User: What stands out on this target is a tryptophan near its N-terminus, on a helical surface that also carries arginines and histidines. The target is an FCD domain-containing protein from Nocardia, and the binder is an antibody Fv.
Target: MTWTELHQRTDIVHTVLARAQVDPNDPGLFAGLPDLDRLFGGVDGLLRALANRWDNHLRVKVEQAEFDGKTLVEAYLELAAEQPALRALLDAHTAIGQTTRDRALAR
Starting VH and VL: VH: EVQLLESGGGLVQPGGSLRLSCAASGFLIGIYHAMWVRQAPGKGLEWVSGIDPDENHTVYADSVKGRFTISRDNSKNTLYLQMNSLRAEDTAVYYCAYEQGKLGSSYETDIWGQGTMVTVSS VL: DIQMTQSPSTLSASVGDRVTITCRASQSVSNLLAWYQQKPGKAPKLLIYKASNLQSGVPSRFSGSGSGTEFTLTISSLQPDDFATYYCQQSETNPTFGQGTKVEIK

Predicted structure:
Amino acid sequence: MTWTELHQRTDIVHTVLARAQVDPNDPGLFAGLPDLDRLFGGVDGLLRALANRWDNHLRVKVEQAEFDGKTLVEAYLELAAEQPALRALLDAHTAIGQTTRDRALAR
Amino acid sequence: EVQLLESGGGLVQPGGSLRLSCAASGFLIGIYHAMWVRQAPGKGLEWVSGIDPDENHTVYADSVKGRFTISRDNSKNTLYLQMNSLRAEDTAVYYCAYEQGKLGSSYETDIWGQGTMVTVSS
Amino acid sequence: DIQMTQSPSTLSASVGDRVTITCRASQSVSNLLAWYQQKPGKAPKLLIYKASNLQSGVPSRFSGSGSGTEFTLTISSLQPDDFATYYCQQSETNPTFGQGTKVEIK
């Protein structure tokens, strides 16, 4: 992967999150994304990358929460408040995103 | 005020290791592309490595691939360069730099640290 | 890797002169080219990004032009603060820098 491709991937992520901030169920949520197939392997690949982004940020939040004496649910809710577009997008479009939320909130 | 402070440089024998740190203040690093750039004494600039803001995708110059690892810790607002299997040709001042362009796609590398010196010598 | 070749390697000029530095890429880099200024013991300072965009806070006597394989940095009227080394850098692939152009007082 080249330096330019990292920037192109970030541009796609920011575009989709901006659209999801307005409406995570927008029928055009994934439309007109330059080089989506090459950079992510299509919409499914993009959704997996977004789910991985959530998991990485949650892992950092959980580590911080353990230091601060907070629960997993508190860490999840803090991240959801910080990145609401990402959470809403994952809830609407992936079974993995819904499963992660369900496990965190069941506690 | 925006500032980057590199640390962790020093004298090391060939084959040794060092870890460089780049502590940022005045901005949060979590949405910007970052890089390490080095400059051997009396020589030009050489890009070493780069990292994306959120997915920790990394890119390396061929000269350091397999030996160097770029990473970051957003909670400490700090960028790192782990340098292993050091060679004499790795001797340089190492700069960290960020692209603060507001969408992270501007190729506008406008924030630089002051550099930390790494010397690899027997 | 894309090789970047600057010319001249060293340039002697007087205050008030028009200075032109060129940068040639071994293959097209589109407009993904930056120019930096560096003074001894200091970090590089971004002057121009995407071939022709002047960075905020950089004096308007600096300008960039070109696309593809040939690029030019121009200083319209050299000032004492402009004696430094200048580097081009492409970002079409993994970044590579030119070897530098030292601008010296004559």
What holds the two together?

Advisor: The tryptophan is W3. VH H33 and M35 and VL P95 rest against it, while VH D54 and E55 form salt bridges with target R53 and R9. Residues are numbered straight along each chain. No laboratory measurement backs any of this: structures and binding outcomes alike are computed. The starting design is the first reference.

User: Take VH H33P (CDR-H1), VH D54W (CDR-H2) and VL N94K (CDR-L3) together. Do they damage binding to the target?

Advisor: They do; predicted binding suffers badly, and the reference stays. In the reference, H33 touches W3, H7 and T10 and hydrogen-bonds to T10, D54 pairs with R53, and the N94 side chain hydrogen-bonds to the backbone of W3. The model can't place the variant reliably, so no new contacts can be read. One likely factor is that tryptophan has no charge to offer R53.

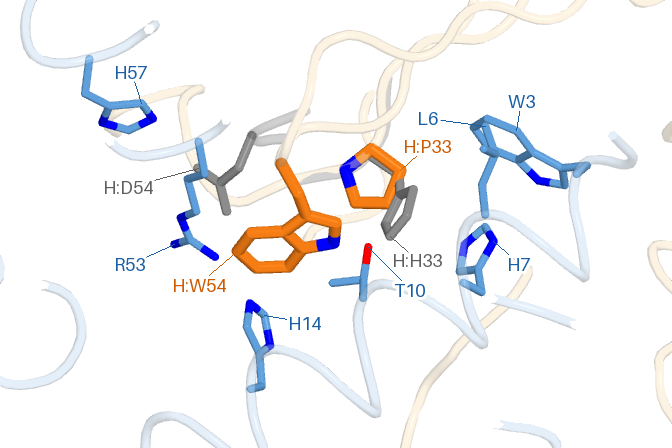
VH D54W and H33P laid onto the earlier pose, near target W3, T10 and R53 (old side chains gray, new ones orange, target blue). The close-ups each come from a single predicted structure, whose polar contacts are dashed; the text follows the consensus of the predictions, so the two can differ.

User: From the same reference, does combining VH V59T (CDR-H2) with VL N94D and P95L (both CDR-L3) make a better binder?

Advisor: No, a predicted worse one, so the reference is unchanged. V59 lies against T2 and L6, N94 holds the W3 backbone, and P95 covers the W3 side chain. Again the variant's pose is too uncertain to show what replaces them. Threonine is more polar than valine, which may suit L6 less well, but the three substitutions can't be separated.

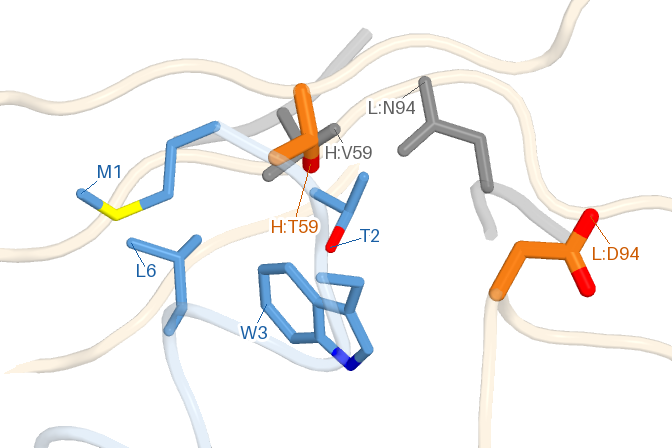
VH V59T and VL N94D, near target T2, W3 and L6.

User: In what direction, if any, would VH I31D (CDR-H1), H57N (CDR-H2) and L103Y (CDR-H3) move binding?

Advisor: Upward, by prediction, and this design becomes the reference. Residue 31 has no lasting contact before or after. H57 touches L6, and N57 touches both L6 and M1. L103 only grazes H14, whereas Y103 rests firmly against it, perhaps because its aromatic ring offers more surface. The gain belongs to the trio, not to any one member.

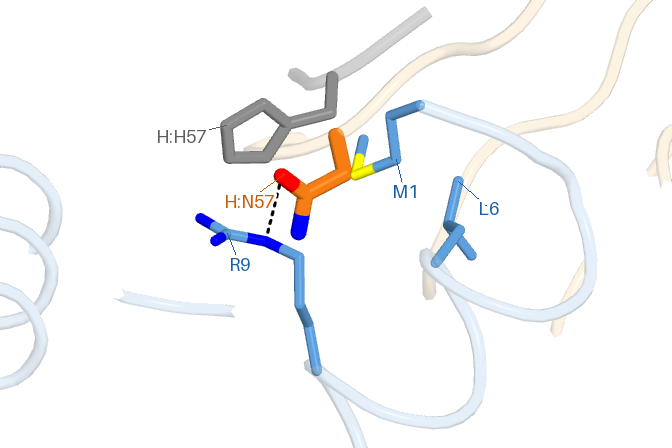
VH H57N, near target M1 and L6.

User: With those three carried forward, would VH D52K and V59T (both CDR-H2) plus VL T93H (CDR-L3) damage binding?

Advisor: Yes; a large loss is predicted, and the reference holds. D52 sits against L6, V59 against T2, W3 and L6, and T93 lightly meets T2, W3 and T4. The variant has no dependable pose. Lysine puts a positive charge on a site already rich in arginine, a plausible handicap. V59T is in a losing group for the second time, though never alone.

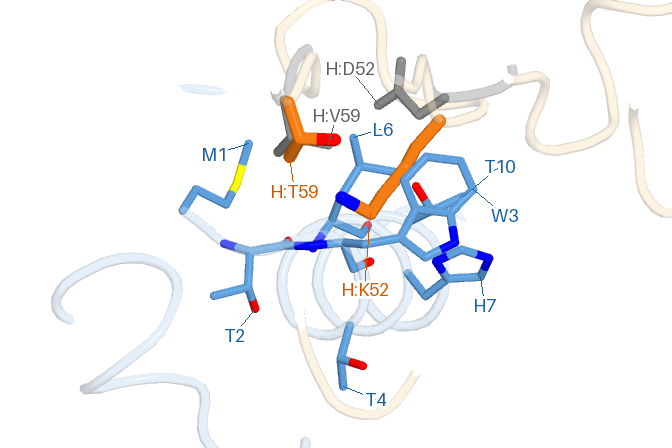
VH D52K and V59T laid onto the earlier pose, near target T2, W3 and L6.

User: Is the design with VH D52S and P53L (CDR-H2) and G104S (CDR-H3) a better binder?

Advisor: No, it is predicted to be worse, and the reference stands. Yet S52 still meets L6, L53 keeps a faint touch on T10 and adds one on R53, and S104 keeps a faint touch on D11 while losing H7. These small shifts don't explain the drop.

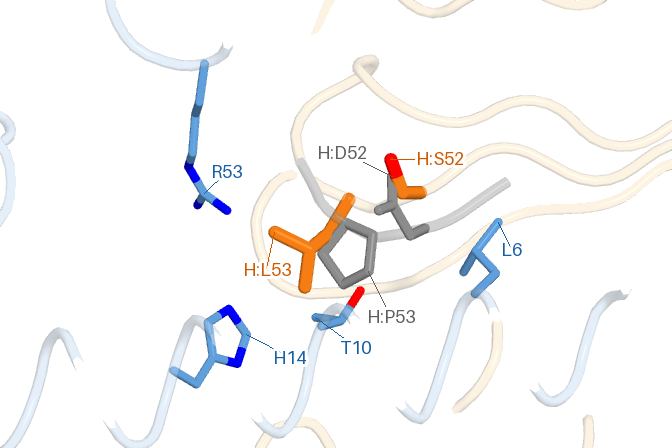
VH D52S and P53L, near target L6, T10 and R53.

User: Which way would VH G50A (CDR-H2), VH Y103Q (CDR-H3) and VL P95V (CDR-L3) push binding?

Advisor: Downward, and far, according to the model; nothing is carried forward. In the reference, G50 skims W3 and L6, Y103 lies on H14, and P95 lies on W3. The variant's pose can't be trusted, so their fate is unclear. Glycine has no side chain, and even alanine's small one might crowd the space beside W3.

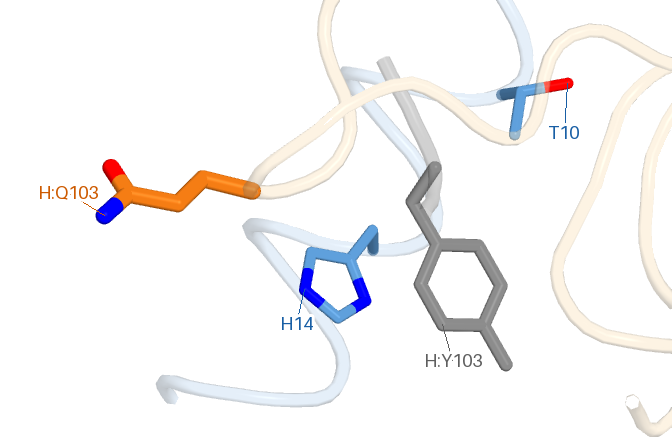
VH Y103Q laid onto the earlier pose, near target H14.

User: Do VH G30V (CDR-H1), VH Q100Y (CDR-H3) and VL T93S (CDR-L3) harm binding to the target?

Advisor: They don't; predicted binding improves greatly, and this is the new reference. G30 has no steady contact, while V30 reaches N56 and H57. Position 100 has none either way. S93 still brushes W3 and T4 but not T2, and VH N57 loses M1. Valine's added nonpolar surface is a reasonable explanation, though the trio isn't split.

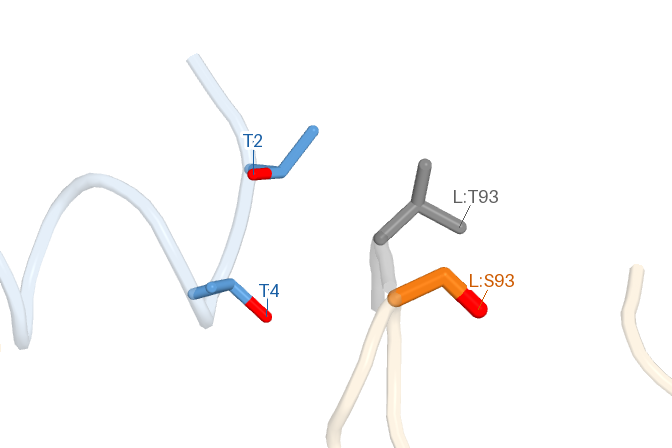
VL T93S, near target T2 and T4.

User: Building on that, do VH I51E (CDR-H2), E99L and G104A (both CDR-H3) give a better binder?

Advisor: No, the prediction is a worse one, and the reference remains. E99 hydrogen-bonds to H7 and lies against it; L99 only lightly meets W3 and H7. E51 grazes W3 and L6, and A104 loses a slight touch on H14. VH P53 gains a backbone hydrogen bond to N56, and D54 gains contact with R53, without rescuing the design. Leucine can't replace glutamate's polar link to H7, which may contribute.

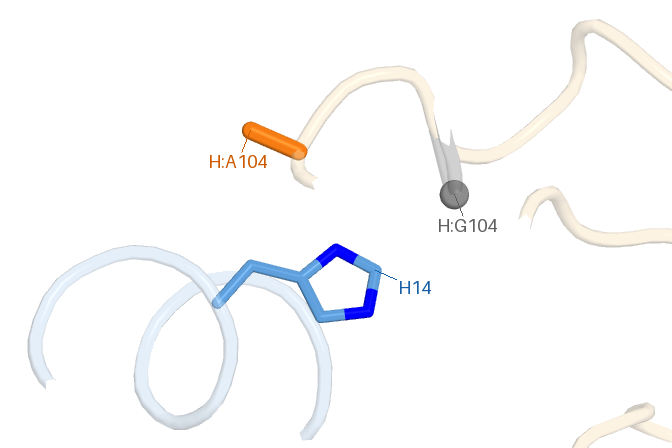
VH G104A, with the old binder laid onto the new pose, near target H14.

User: In what direction would VL L32Y (CDR-L1), E92T and N94W (both CDR-L3) move binding?

Advisor: In no clear direction; it is predicted to stay about level, so the reference is kept. Y32 gains contact with T4 and a hydrogen bond to Q8. T92 keeps its backbone link to T4 and adds one to W3, and S93 also gains a backbone link to W3. W94, however, loses N94's light touches on T2 and W3. Gains and losses may simply offset.

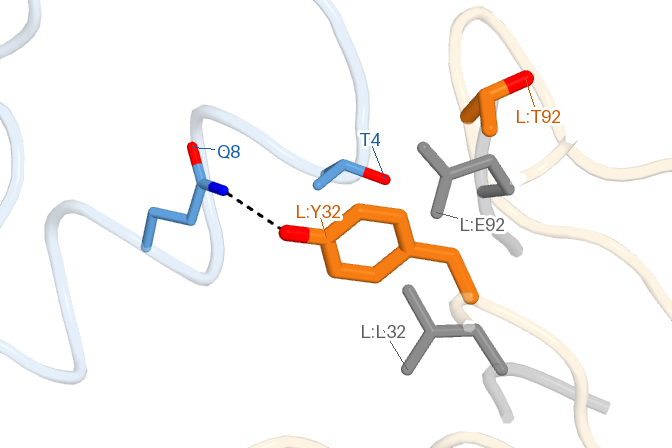
VL E92T and L32Y, near target T4 and Q8.

User: Would VH D52E and N57D (CDR-H2) with S106T (CDR-H3) damage binding?

Advisor: Yes, predicted binding suffers, and the reference doesn't change. E52 and D57 both stay on L6, and D57 gains a salt bridge with R9. But VH E55 gives up its own bridge to R9 and turns to R59, so the new charge pair may add little. T106 loses S106's contact with H7 and its hydrogen bond to D11. VH L28 and V30 do gain contact with V60.

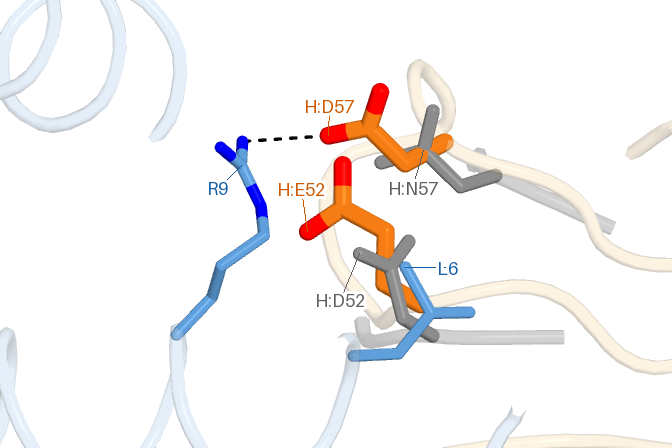
VH N57D and D52E, near target L6 and R9.

User: Does adding VH D31L (CDR-H1), VH V59F (CDR-H2) and VL E92R (CDR-L3) make a better binder?

Advisor: No, a far worse one by prediction, and the reference stays in place. D31 has a salt bridge with R53 and a hydrogen bond to H57; uncharged L31 keeps only contact with H57, a likely part of the loss. F59 covers T2, W3 and L6, and R92 keeps its backbone link to T4. VH M35 loses W3, and the D54 backbone loses its links to N52 and N56. New touches from VH H33 on L6 and N74 on V60 don't compensate.

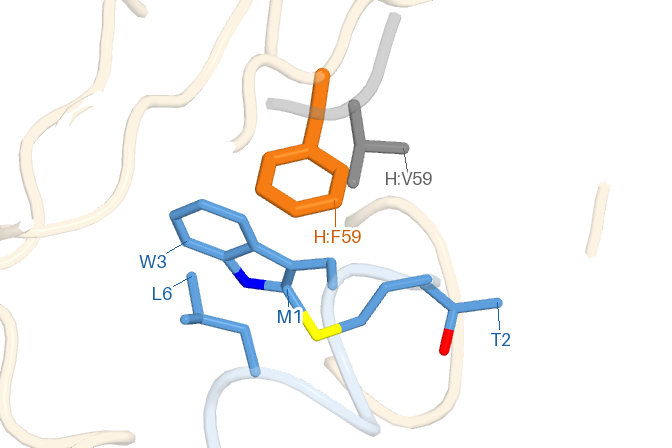
VH V59F, near target T2, W3 and L6.

User: Which way would VH V30I (CDR-H1), E55G and N56G (both CDR-H2) move binding?

Advisor: Downward, the model expects, so the reference is retained. I30 keeps target N56 and H57 and adds V60. G55 loses E55's salt bridge with R9 and contact with A49; glycine has no charge to offer R9, which plausibly hurts. Binder residue 56 has no steady contact before or after. The D54 backbone also loses N52 and N56, while VH N57 regains M1.

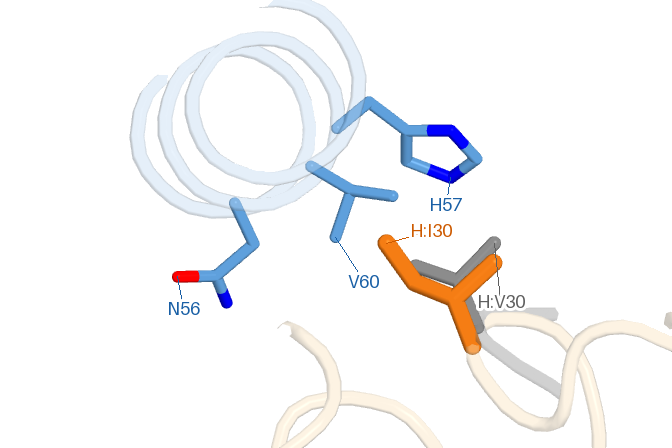
VH V30I, near target N56, H57 and V60.

User: Would VH G50Y and D54H (both CDR-H2) and VL P95V (CDR-L3) damage binding?

Advisor: They would, heavily, by prediction, and the reference is untouched. Y50 spreads over W3, L6 and H7, but VH H33 and V59 lose W3, so its bulk may be displacing them. H54 still touches R53 without the salt bridge, and its backbone keeps N56 but not N52. V95 stays on W3, and VL S91 joins it there.

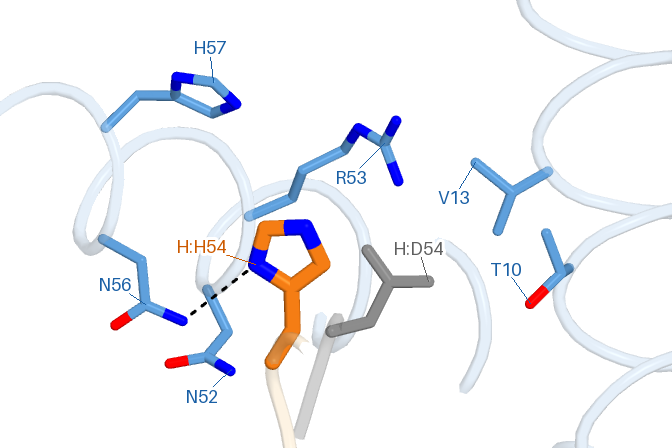
VH D54H, near target N52, R53 and N56.

User: Is the design with VH G104D (CDR-H3), VL E92A and VL P95I (both CDR-L3) a better binder?

Advisor: Yes, it is predicted to be better, and it becomes the reference. A92 keeps the backbone hydrogen bond to T4, which doesn't depend on glutamate's side chain. I95 still covers W3, and D104 drops a faint touch on H14. Elsewhere, VH E99 gains a hydrogen bond and contact with W3, and VL S93 gains a backbone link to T4. Which substitution matters most is unknown.

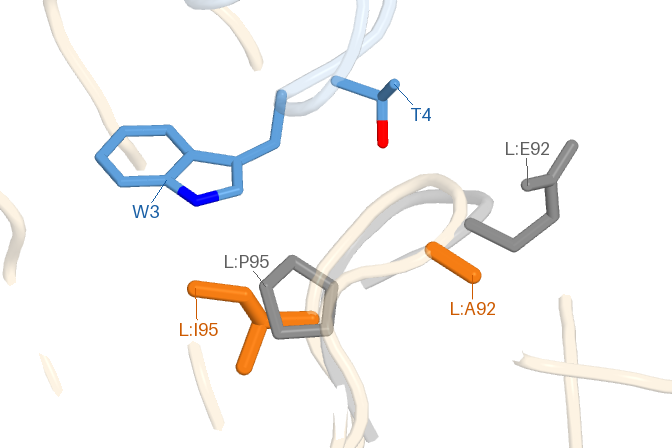
VL E92A and P95I, near target W3 and T4.

User: From there, in what direction do VH V30I (CDR-H1), VH Y103E (CDR-H3) and VL S93T (CDR-L3) move binding?

Advisor: Neither way; the model puts it about level, and the reference stays. I30 keeps H57 but loses N56 and V60, perhaps balanced by T93, which keeps its backbone links to T4 and adds one to W3. Position 103 has no steady contact in either design. The D54 backbone loses N52.

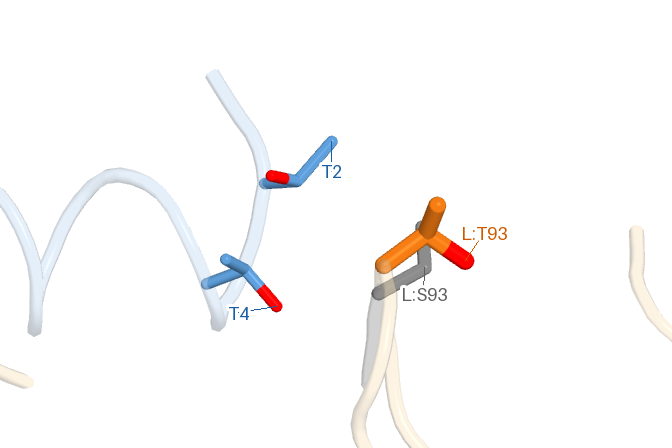
VL S93T, near target T2 and T4.

User: So which design is best overall?

Advisor: The one carrying VH G104D, VL E92A and VL P95I on top of the two earlier improved sets. It is predicted to bind far better than the start.
Best design, VH and VL: VH: EVQLLESGGGLVQPGGSLRLSCAASGFLIVDYHAMWVRQAPGKGLEWVSGIDPDENNTVYADSVKGRFTISRDNSKNTLYLQMNSLRAEDTAVYYCAYEYGKYDSSYETDIWGQGTMVTVSS VL: DIQMTQSPSTLSASVGDRVTITCRASQSVSNLLAWYQQKPGKAPKLLIYKASNLQSGVPSRFSGSGSGTEFTLTISSLQPDDFATYYCQQSASNITFGQGTKVEIK

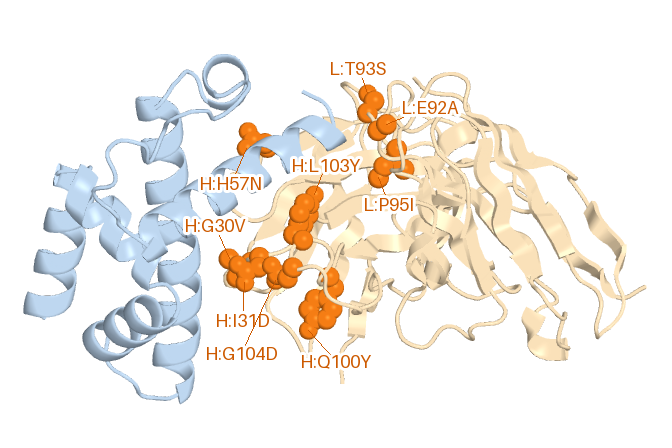
The whole best complex, target pale blue and binder pale orange, with the side chains that differ from the start as orange spheres.

User: What does this target want from a binder?

Advisor: The predictions favor a snug, mostly nonpolar enclosure of W3 and L6, ringed by well-placed acids. VH H33, M35 and V59 and VL I95 cover W3, and VL N94 holds its backbone. At V59, both threonine and phenylalanine appear only in losing groups, so valine is the safer choice. VH G50 seems best left without a side chain, since alanine and tyrosine both accompany large losses.

The acids answer the target's arginines: VH D54 for R53 and E55 for R9. Every replacement tried there comes with a loss, though always in company. VH E99 adds polar links to H7 and W3, and D31 one to H57. VH D52 also looks worth keeping, although its contacts don't show why serine or glutamate should fare worse.

A nonpolar residue at VH 30 suits the patch around H57 and V60, with isoleucine showing no advantage over valine. VL 92 is more forgiving, because its link to T4 runs through the backbone. Avoid lost charge pairs, positive charge near the arginines, and bulk beside W3. As the substitutions come in threes, these are leanings to test, not rules.